# A helical minibinder against a Comamonadaceae excisionase

The target was an excisionase from Comamonadaceae, or possibly one domain of it. Its binding site combined a helical surface with neighbouring strands and a loop, mixing nonpolar side chains with arginines.

Target sequence: MEPEWVLASKYQELTGVTPMAIHQRRKEGKWLDGTHCAVIGRRLYVNVKKADEWIKSQISKPRRAF

The starting minibinder, 82 residues long: SIKEEVKEFIKKFEKFAEKVKESAKNKDKKFVKEYESDLIVFTDMFEVLELQAGDSSEEVKEIISEFRKMIEEVWKLIDELQ

Modelled complex:
């Protein structure tokens, strides 16, 4: 069974995405607290399943100009 | 090297910590939620560095131990400021 919520440090170990990048996604409103991530006990957690769903949604977006 | 990466990270943290200390000295609460959010990020990034350091040299372990104390000190400042 895969854990649903992991620490940001573990998420980096699994995916290469840094805690700083996760934080930036939160600040920009791309990842929502309670859905993709959560702060519990002064630590940042990521919902792996929701993060994966978000990534899949980004793959289907139209390319940027340039 | 891991030792140099830890030292560079600490330098970035020290600049952040000075901002928090200045706000605490002036009892300026304007940015306290931003400081808390940033400190969470520093804490999580520090844990990544700690894991990468693993069973490193005694010198690196000492640097990491002192950095942990610095993080705890800034948490106390944020708690007092809130």
């Amino acid at each position: 069974m895969e854990p649903e919520w992991v620490l940001a440090s573990k998420y980096q170990e699994l995916t290469g995405v840094t805690p700083m990048a996760i934080h930036q996604r939160r600040k920009e409103g791309k990842w929502l607290d309670g859905t993709h991530c959560a702060v519990i006990g002064r630590r940042l957690y990521v919902n792996v399943k929701k993060a994966d769903e978000w990534i899949k949604s980004q793959i289907s977006k139209p390319r940027r100009a340039f | 090297s891991i030792k140099e990466e830890v030292k560079e990270f600490i330098k970035k943290f020290e600049k952040f910590a000075e901002k928090v200390k200045e706000s605490a000295k002036n009892k300026d609460k304007k940015f306290v939620k931003e400081y808390e959010s940033d400190l969470i990020v520093f804490t999580d990034m520090f844990e990544v560095l700690e894991l990468q350091a693993g069973d490193s040299s005694e010198e690196v372990k000492e640097i990491i131990s002192e950095f942990r104390k610095m993080i705890e000190e800034v948490w106390k400042l944020i708690d007092e400021l809130q």

Every structure and binding outcome here came from computation, and none from measurement.

The binder's second helix lay across the site. Its Val41, Met45 and Val48 covered the region around target Pro19, while Ile40, Thr43, Asp44 and Glu47 met target Arg43 and nearby residues. From the third helix, Trp75 and Asp79 reached target Arg42. Each new design was made from the best so far, called the working design.

## The middle of helix 2 and target Pro19

M45G was a predicted loss for binding. Binder Met45 had rested against target Pro19, and with glycine there the complex could not be modelled reliably. Glycine both removes the side chain and tends to loosen a helix, and either effect could have been responsible.

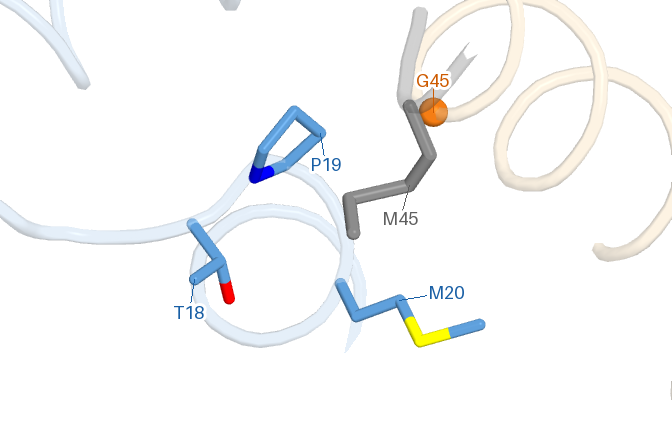
M45G beside target Thr18, Pro19 and Met20, with the old side chain in gray, the new residue in orange and the target's residues in blue. Each close-up shows one of several predicted models, with close polar atoms joined by dashes; some don't hold up in repeat predictions, and the text doesn't count them.

Carrying M45I, the binder was predicted to attach about as firmly as before. Isoleucine only grazed target Pro19 and Met20, and binder Val41 lost its packing against Met20. Close contact from position 45 thus seemed dispensable, at least with a sizeable nonpolar residue there.

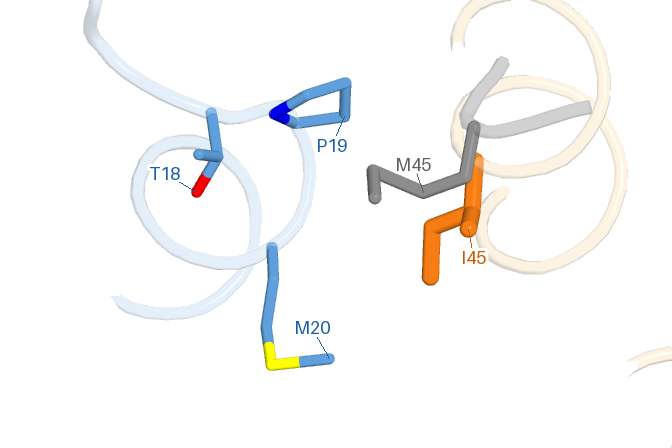
M45I with target Thr18, Pro19 and Met20.

The M45L variant was expected to bind about as tightly as the working design. Leucine lay against both Pro19 and Met20 of the target, but the added contact brought no evident benefit. The position appeared to accept several aliphatic shapes, and Met45 stayed.

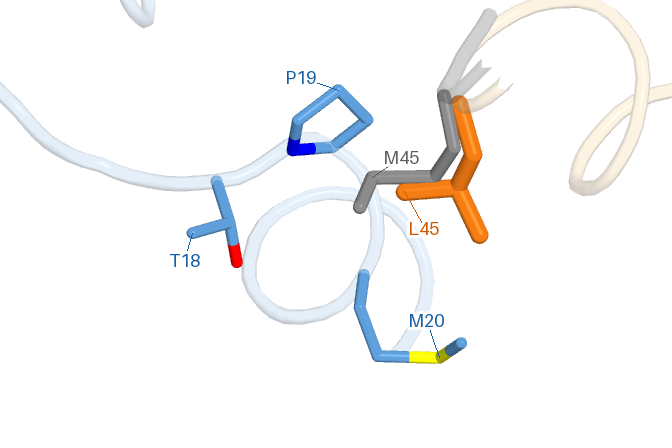
M45L next to target Thr18, Pro19 and Met20.

After V41F, the binder was predicted to bind far tighter. Valine had touched target Met20 and His23, and phenylalanine kept both while extending to Pro19. Binder Ile40 also gained packing against target Leu44. The broad aromatic ring probably filled a surface that valine was too small to cover. This became the working design.

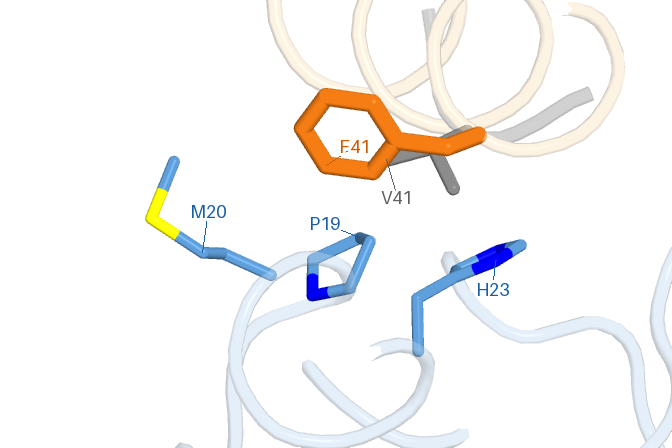
V41F among target Pro19, Met20 and His23.

Adding D44A made the computed binding tighter. In the working design, binder Asp44 had touched target Ala8, hydrogen-bonded to His23 and formed a salt bridge with Arg43. Alanine simply sat against Pro19. Binder Ile40 lost contact with target His23 and Arg43, and binder Thr43 with Arg43, while binder Asp38 took over the hydrogen bond to His23.

Burying a carboxylate strips it of water, and Asp44's partners may not have repaid that cost beside a nonpolar patch. D44A was carried forward with V41F.

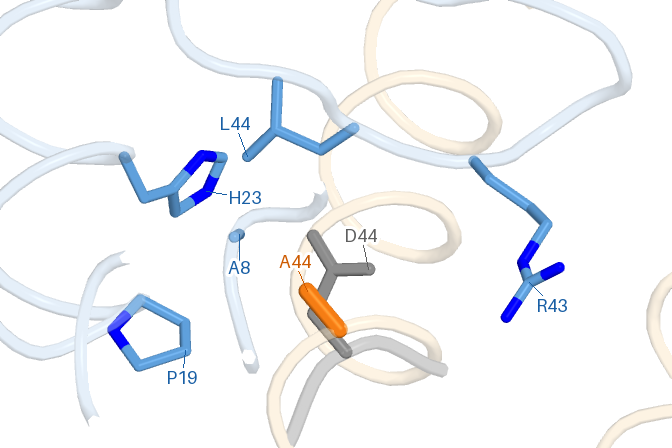
D44A with target Ala8, Pro19, His23, Arg43 and Leu44.

## The flanks at target Arg42, Arg43 and His23

S37G/E47W/W75D was a large predicted loss for binding. No dependable model of the complex emerged. Binder Ser37 had brushed target His23 and Arg26, Glu47 had paired with Arg43, and Trp75 had lain against Arg42. A glycine in the helix, a lost charge pair and a missing ring were all plausible causes, and this design could not separate them.

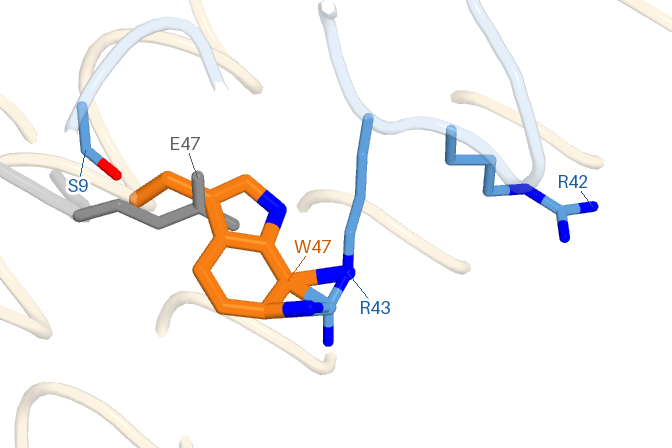
E47W near target Ser9, Arg42 and Arg43.

Carrying W75E alone, the binder was expected to attach less firmly. Glutamate scarcely reached target Arg42, despite its complementary charge. Binder Glu36 formed a salt bridge to that arginine and, with Leu39, packed against it, but Asp38 lost its hydrogen bond to target His23. Tryptophan's flat face probably offered the arginine something that a charge at this position could not replace, and Trp75 was retained.

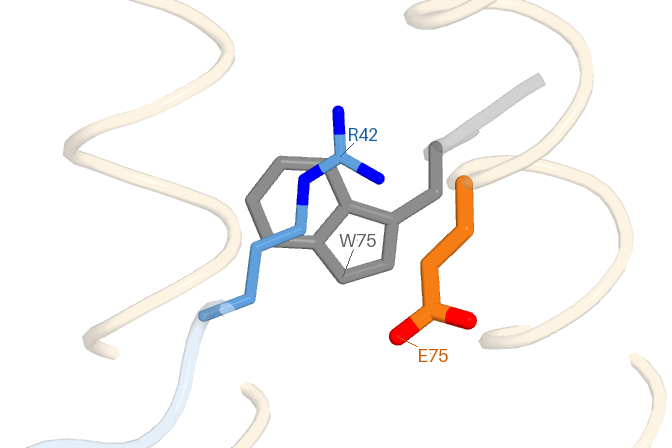
W75E beside target Arg42.

The S37D/D38Y/I40V variant was expected to bind more weakly than the working design. Binder Asp37 gained a salt bridge to target Arg26, while Tyr38 leaned on His23 without the former hydrogen bond. Val40 kept contact with target Val39 and Leu44 but lost Arg42. The new charge pair evidently did not outweigh the other changes, and the set was dropped.

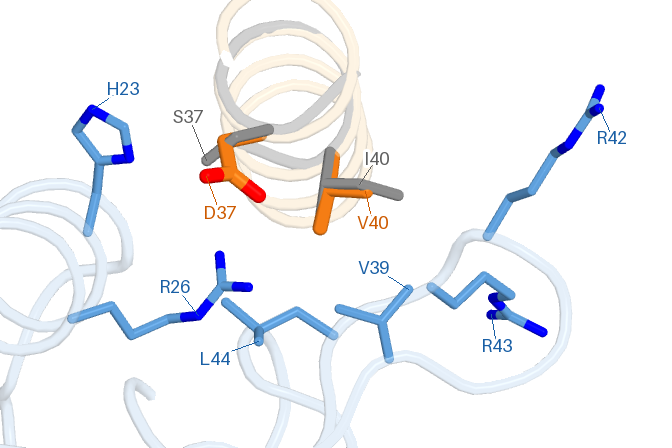
I40V and S37D with target His23, Arg26, Val39, Arg42, Arg43 and Leu44.

After D38Y by itself, the binder was predicted to bind far more loosely. Tyrosine again traded the hydrogen bond to target His23 for packing, which suggested that bulk was a poor substitute for aspartate's polar interaction. The loss exceeded that of the preceding triple, so S37D and I40V together had apparently softened it.

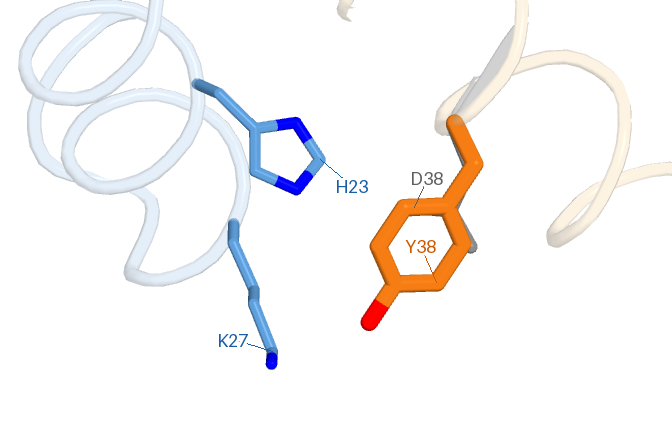
D38Y alongside target His23 and Lys27.

## Helix 2 toward target Ser9 and Gln12

Adding S37K/E47V/Q52R made the predicted binding much weaker. The binder could not be placed with confidence, so only the old contacts offered clues. Valine removed the charge that had paired binder Glu47 with target Arg43. Lys37 put a positive charge near target Arg26, and Arg52 added another where glutamine had skimmed target Gln12. Together they may have made the binder too positive for an arginine-rich site.

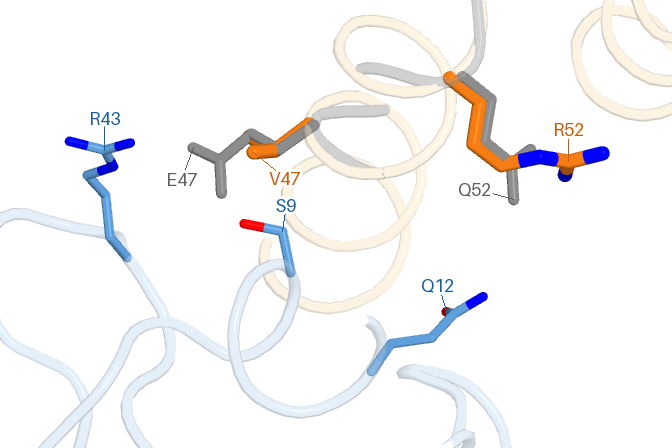
E47V and Q52R, overlaid on the earlier design's pose, with target Ser9, Gln12 and Arg43.

V48D was a large loss for computed binding. Binder Val48 had nestled among target Ser9, Gln12 and Pro19, and the aspartate variant had no reliable bound arrangement. The two residues are similar in size, so the likelier difficulty was forcing a charge into a close-packed spot.

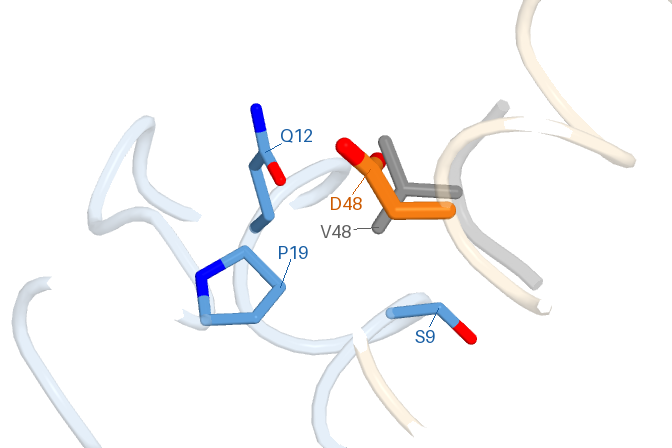
V48D among target Ser9, Gln12 and Pro19.

Carrying F41Q/E47S/V48H, the binder was predicted to attach far less firmly. Its position on the target was left uncertain. Binder Phe41 and Val48, which had both covered target Pro19, became polar, and Ser47 could not supply the salt bridge to Arg43. The result agreed with the earlier single mutations at 41 and 48, without showing which change mattered most.

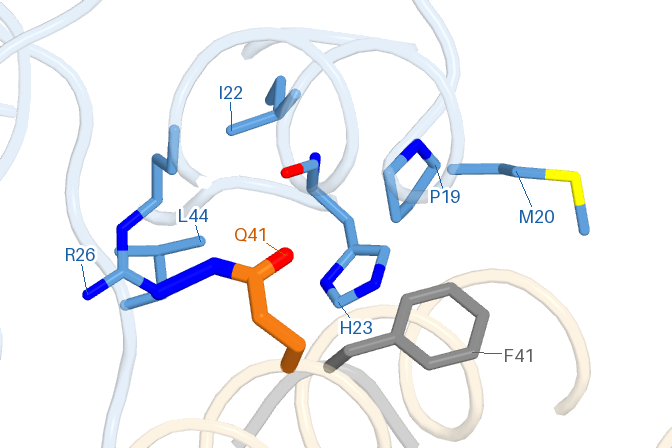
F41Q with target Pro19, Met20, Ile22, His23, Arg26 and Leu44.

The M45N/V48A/W75F variant was expected to bind much more weakly than the working design. It too gave no trustworthy complex. Binder Asn45 and Ala48 offered less nonpolar surface to the region around target Pro19, and Phe75 offered a smaller ring to Arg42. Thinner packing overall was a reasonable explanation, though none of these mutations was tried alone.

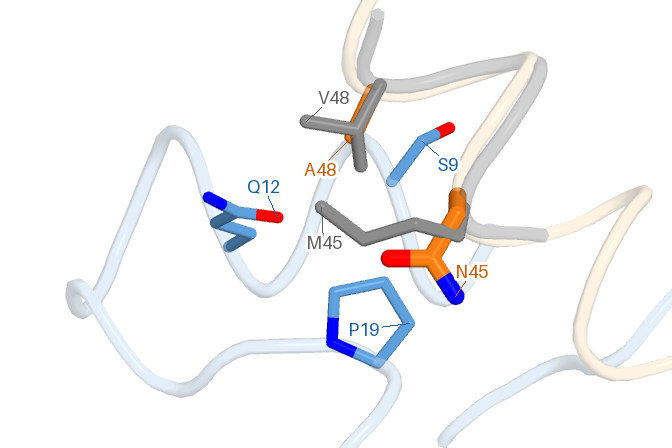
V48A and M45N near target Ser9, Gln12 and Pro19.

## Helix 2 at target His23, Arg26 and the strands

After D38S, the binder was predicted to bind far more loosely. Serine made only glancing contact with target His23, with no hydrogen bond, and binder Ile40 lost its packing against target Arg42. A small hydroxyl side chain had now fared as poorly as a large one, pointing to a need for aspartate's charge or geometry.

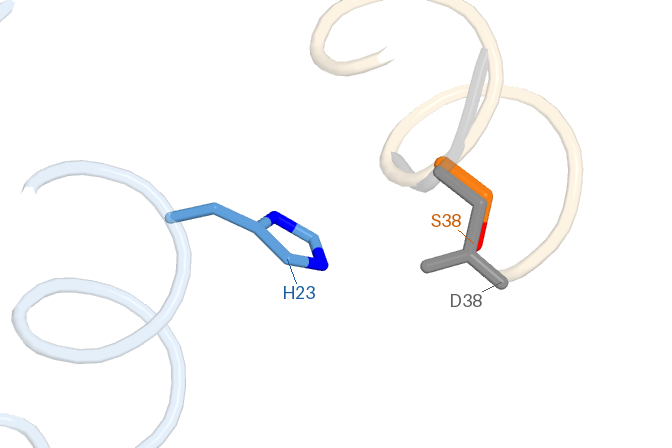
D38S beside target His23.

Adding D38N/F41H/W75D made the modelled binding much weaker. There was no dependable placement from which to read new contacts. Asparagine removed the charge facing target His23, histidine put a smaller, more polar ring where Phe41 had covered target Pro19 and Met20, and aspartate took away the aromatic partner of Arg42. Any of them could have contributed.

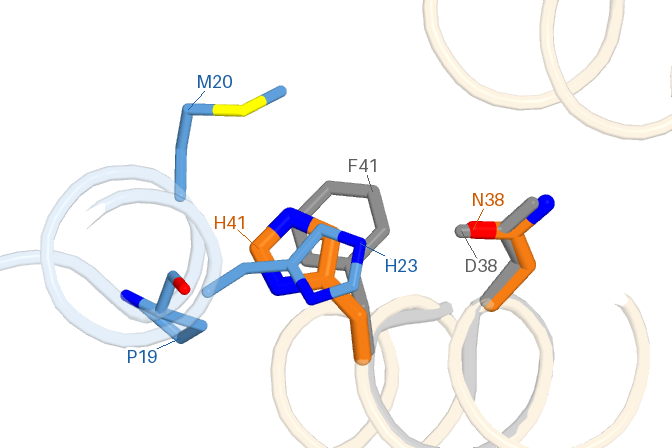
F41H and D38N, overlaid on the earlier design's pose, with target Pro19, Met20 and His23.

I40L/E47L/D79E was a large predicted loss for binding. The bound arrangement was again unresolved. Binder Ile40 had lain against target Val39, Arg42 and Leu44, while Glu47 and Asp79 had formed salt bridges with Arg43 and Arg42, respectively. E47L was the sharpest chemical change, but altered branching at 40 or a longer acid at 79 could also have spoiled the fit.

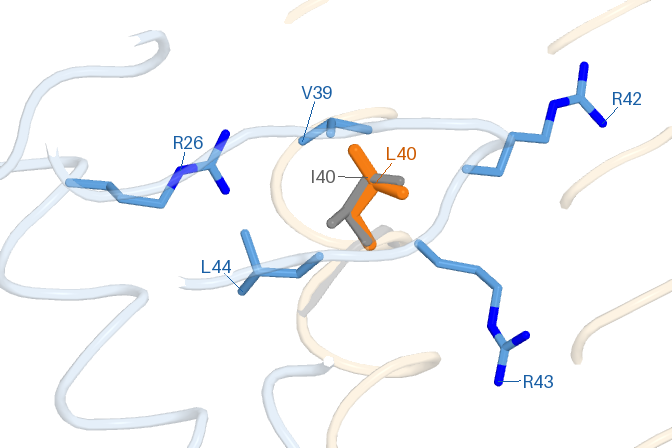
I40L, overlaid on the earlier design's pose, with target Arg26, Val39, Arg42, Arg43 and Leu44.

Carrying F9I/S37D/I40V, the binder was predicted to attach more firmly. Binder Asp37 formed a salt bridge with target Arg26, which serine had hardly reached, and Val40 preserved the packing against target Val39, Arg42 and Leu44. Position 9, in the binder's first helix, had no persistent target contact before or after.

The salt bridge was the most visible gain, although the three mutations had to share the credit. Unlike the earlier design containing S37D and I40V, this one kept Asp38. It became the working design.

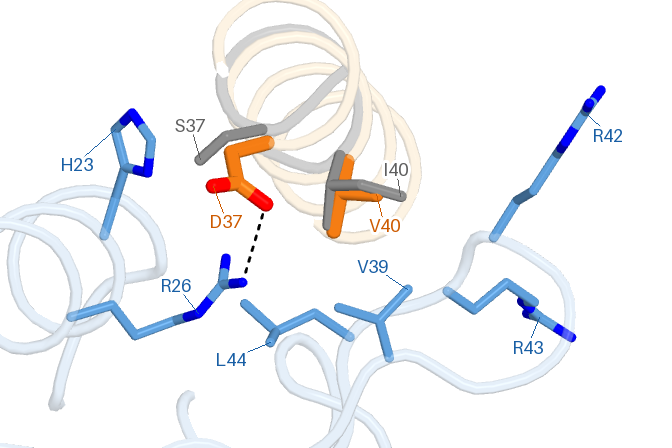
I40V and S37D among target His23, Arg26, Val39, Arg42, Arg43 and Leu44.

The D38Y variant of this new working design was expected to bind much more weakly. Once again tyrosine lay against target His23 in place of the hydrogen bond. The preference for binder Asp38 therefore held even with another aspartate next door, and the mutation was not kept.

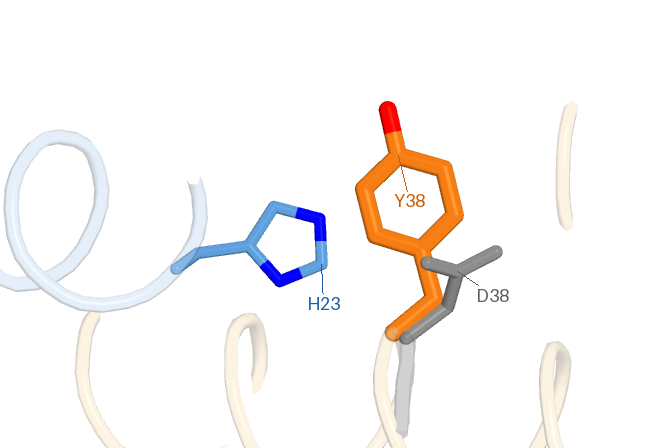
D38Y next to target His23.

## The whole interface

The best design overall carried F9I/S37D/I40V/V41F/D44A. It was predicted to bind far better than the starting design, and its interface was modelled with confidence.

Final sequence: SIKEEVKEIIKKFEKFAEKVKESAKNKDKKFVKEYEDDLVFFTAMFEVLELQAGDSSEEVKEIISEFRKMIEEVWKLIDELQ

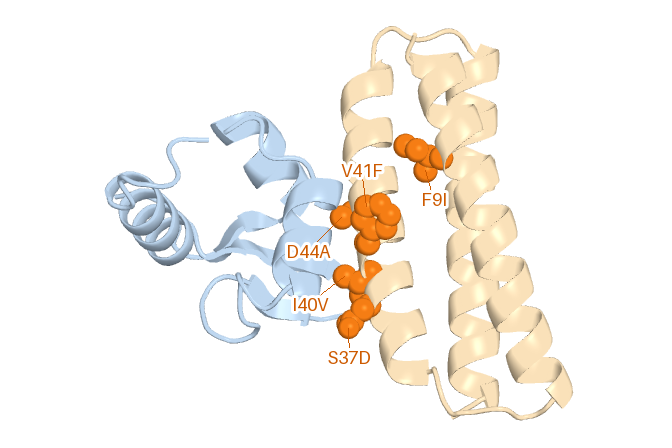
The final complex, with the target in pale blue, the binder in pale orange and the side chains that differ from the start as orange spheres.

The predictions favored a nonpolar centre on helix 2, fitted around target Pro19. That meant phenylalanine at binder position 41, reaching target Met20 and His23 as well, alanine in place of an acid at 44, and valine at 48. Position 45 accepted methionine, leucine or isoleucine, and either isoleucine or valine served at 40, against target Val39 and Leu44. In the final model, binder Leu51 extended the packing to target Ser9.

Around that centre, they favored binder Asp38 as a hydrogen-bond partner for target His23, and the broad ring of Trp75 against target Arg42. The best design also paired binder Asp37, Glu47 and Asp79 with target Arg26, Arg43 and Arg42, respectively, though those positions were only ever changed in combination with others.

The single mutations argued against glycine at 45, aspartate at 48, tyrosine or serine at 38, and glutamate at 75. Less directly, the combined ones warned against polar replacements in the centre and added positive charge. For all this target's arginines, the predictions favored acids at the rim of the site and nonpolar side chains in its middle.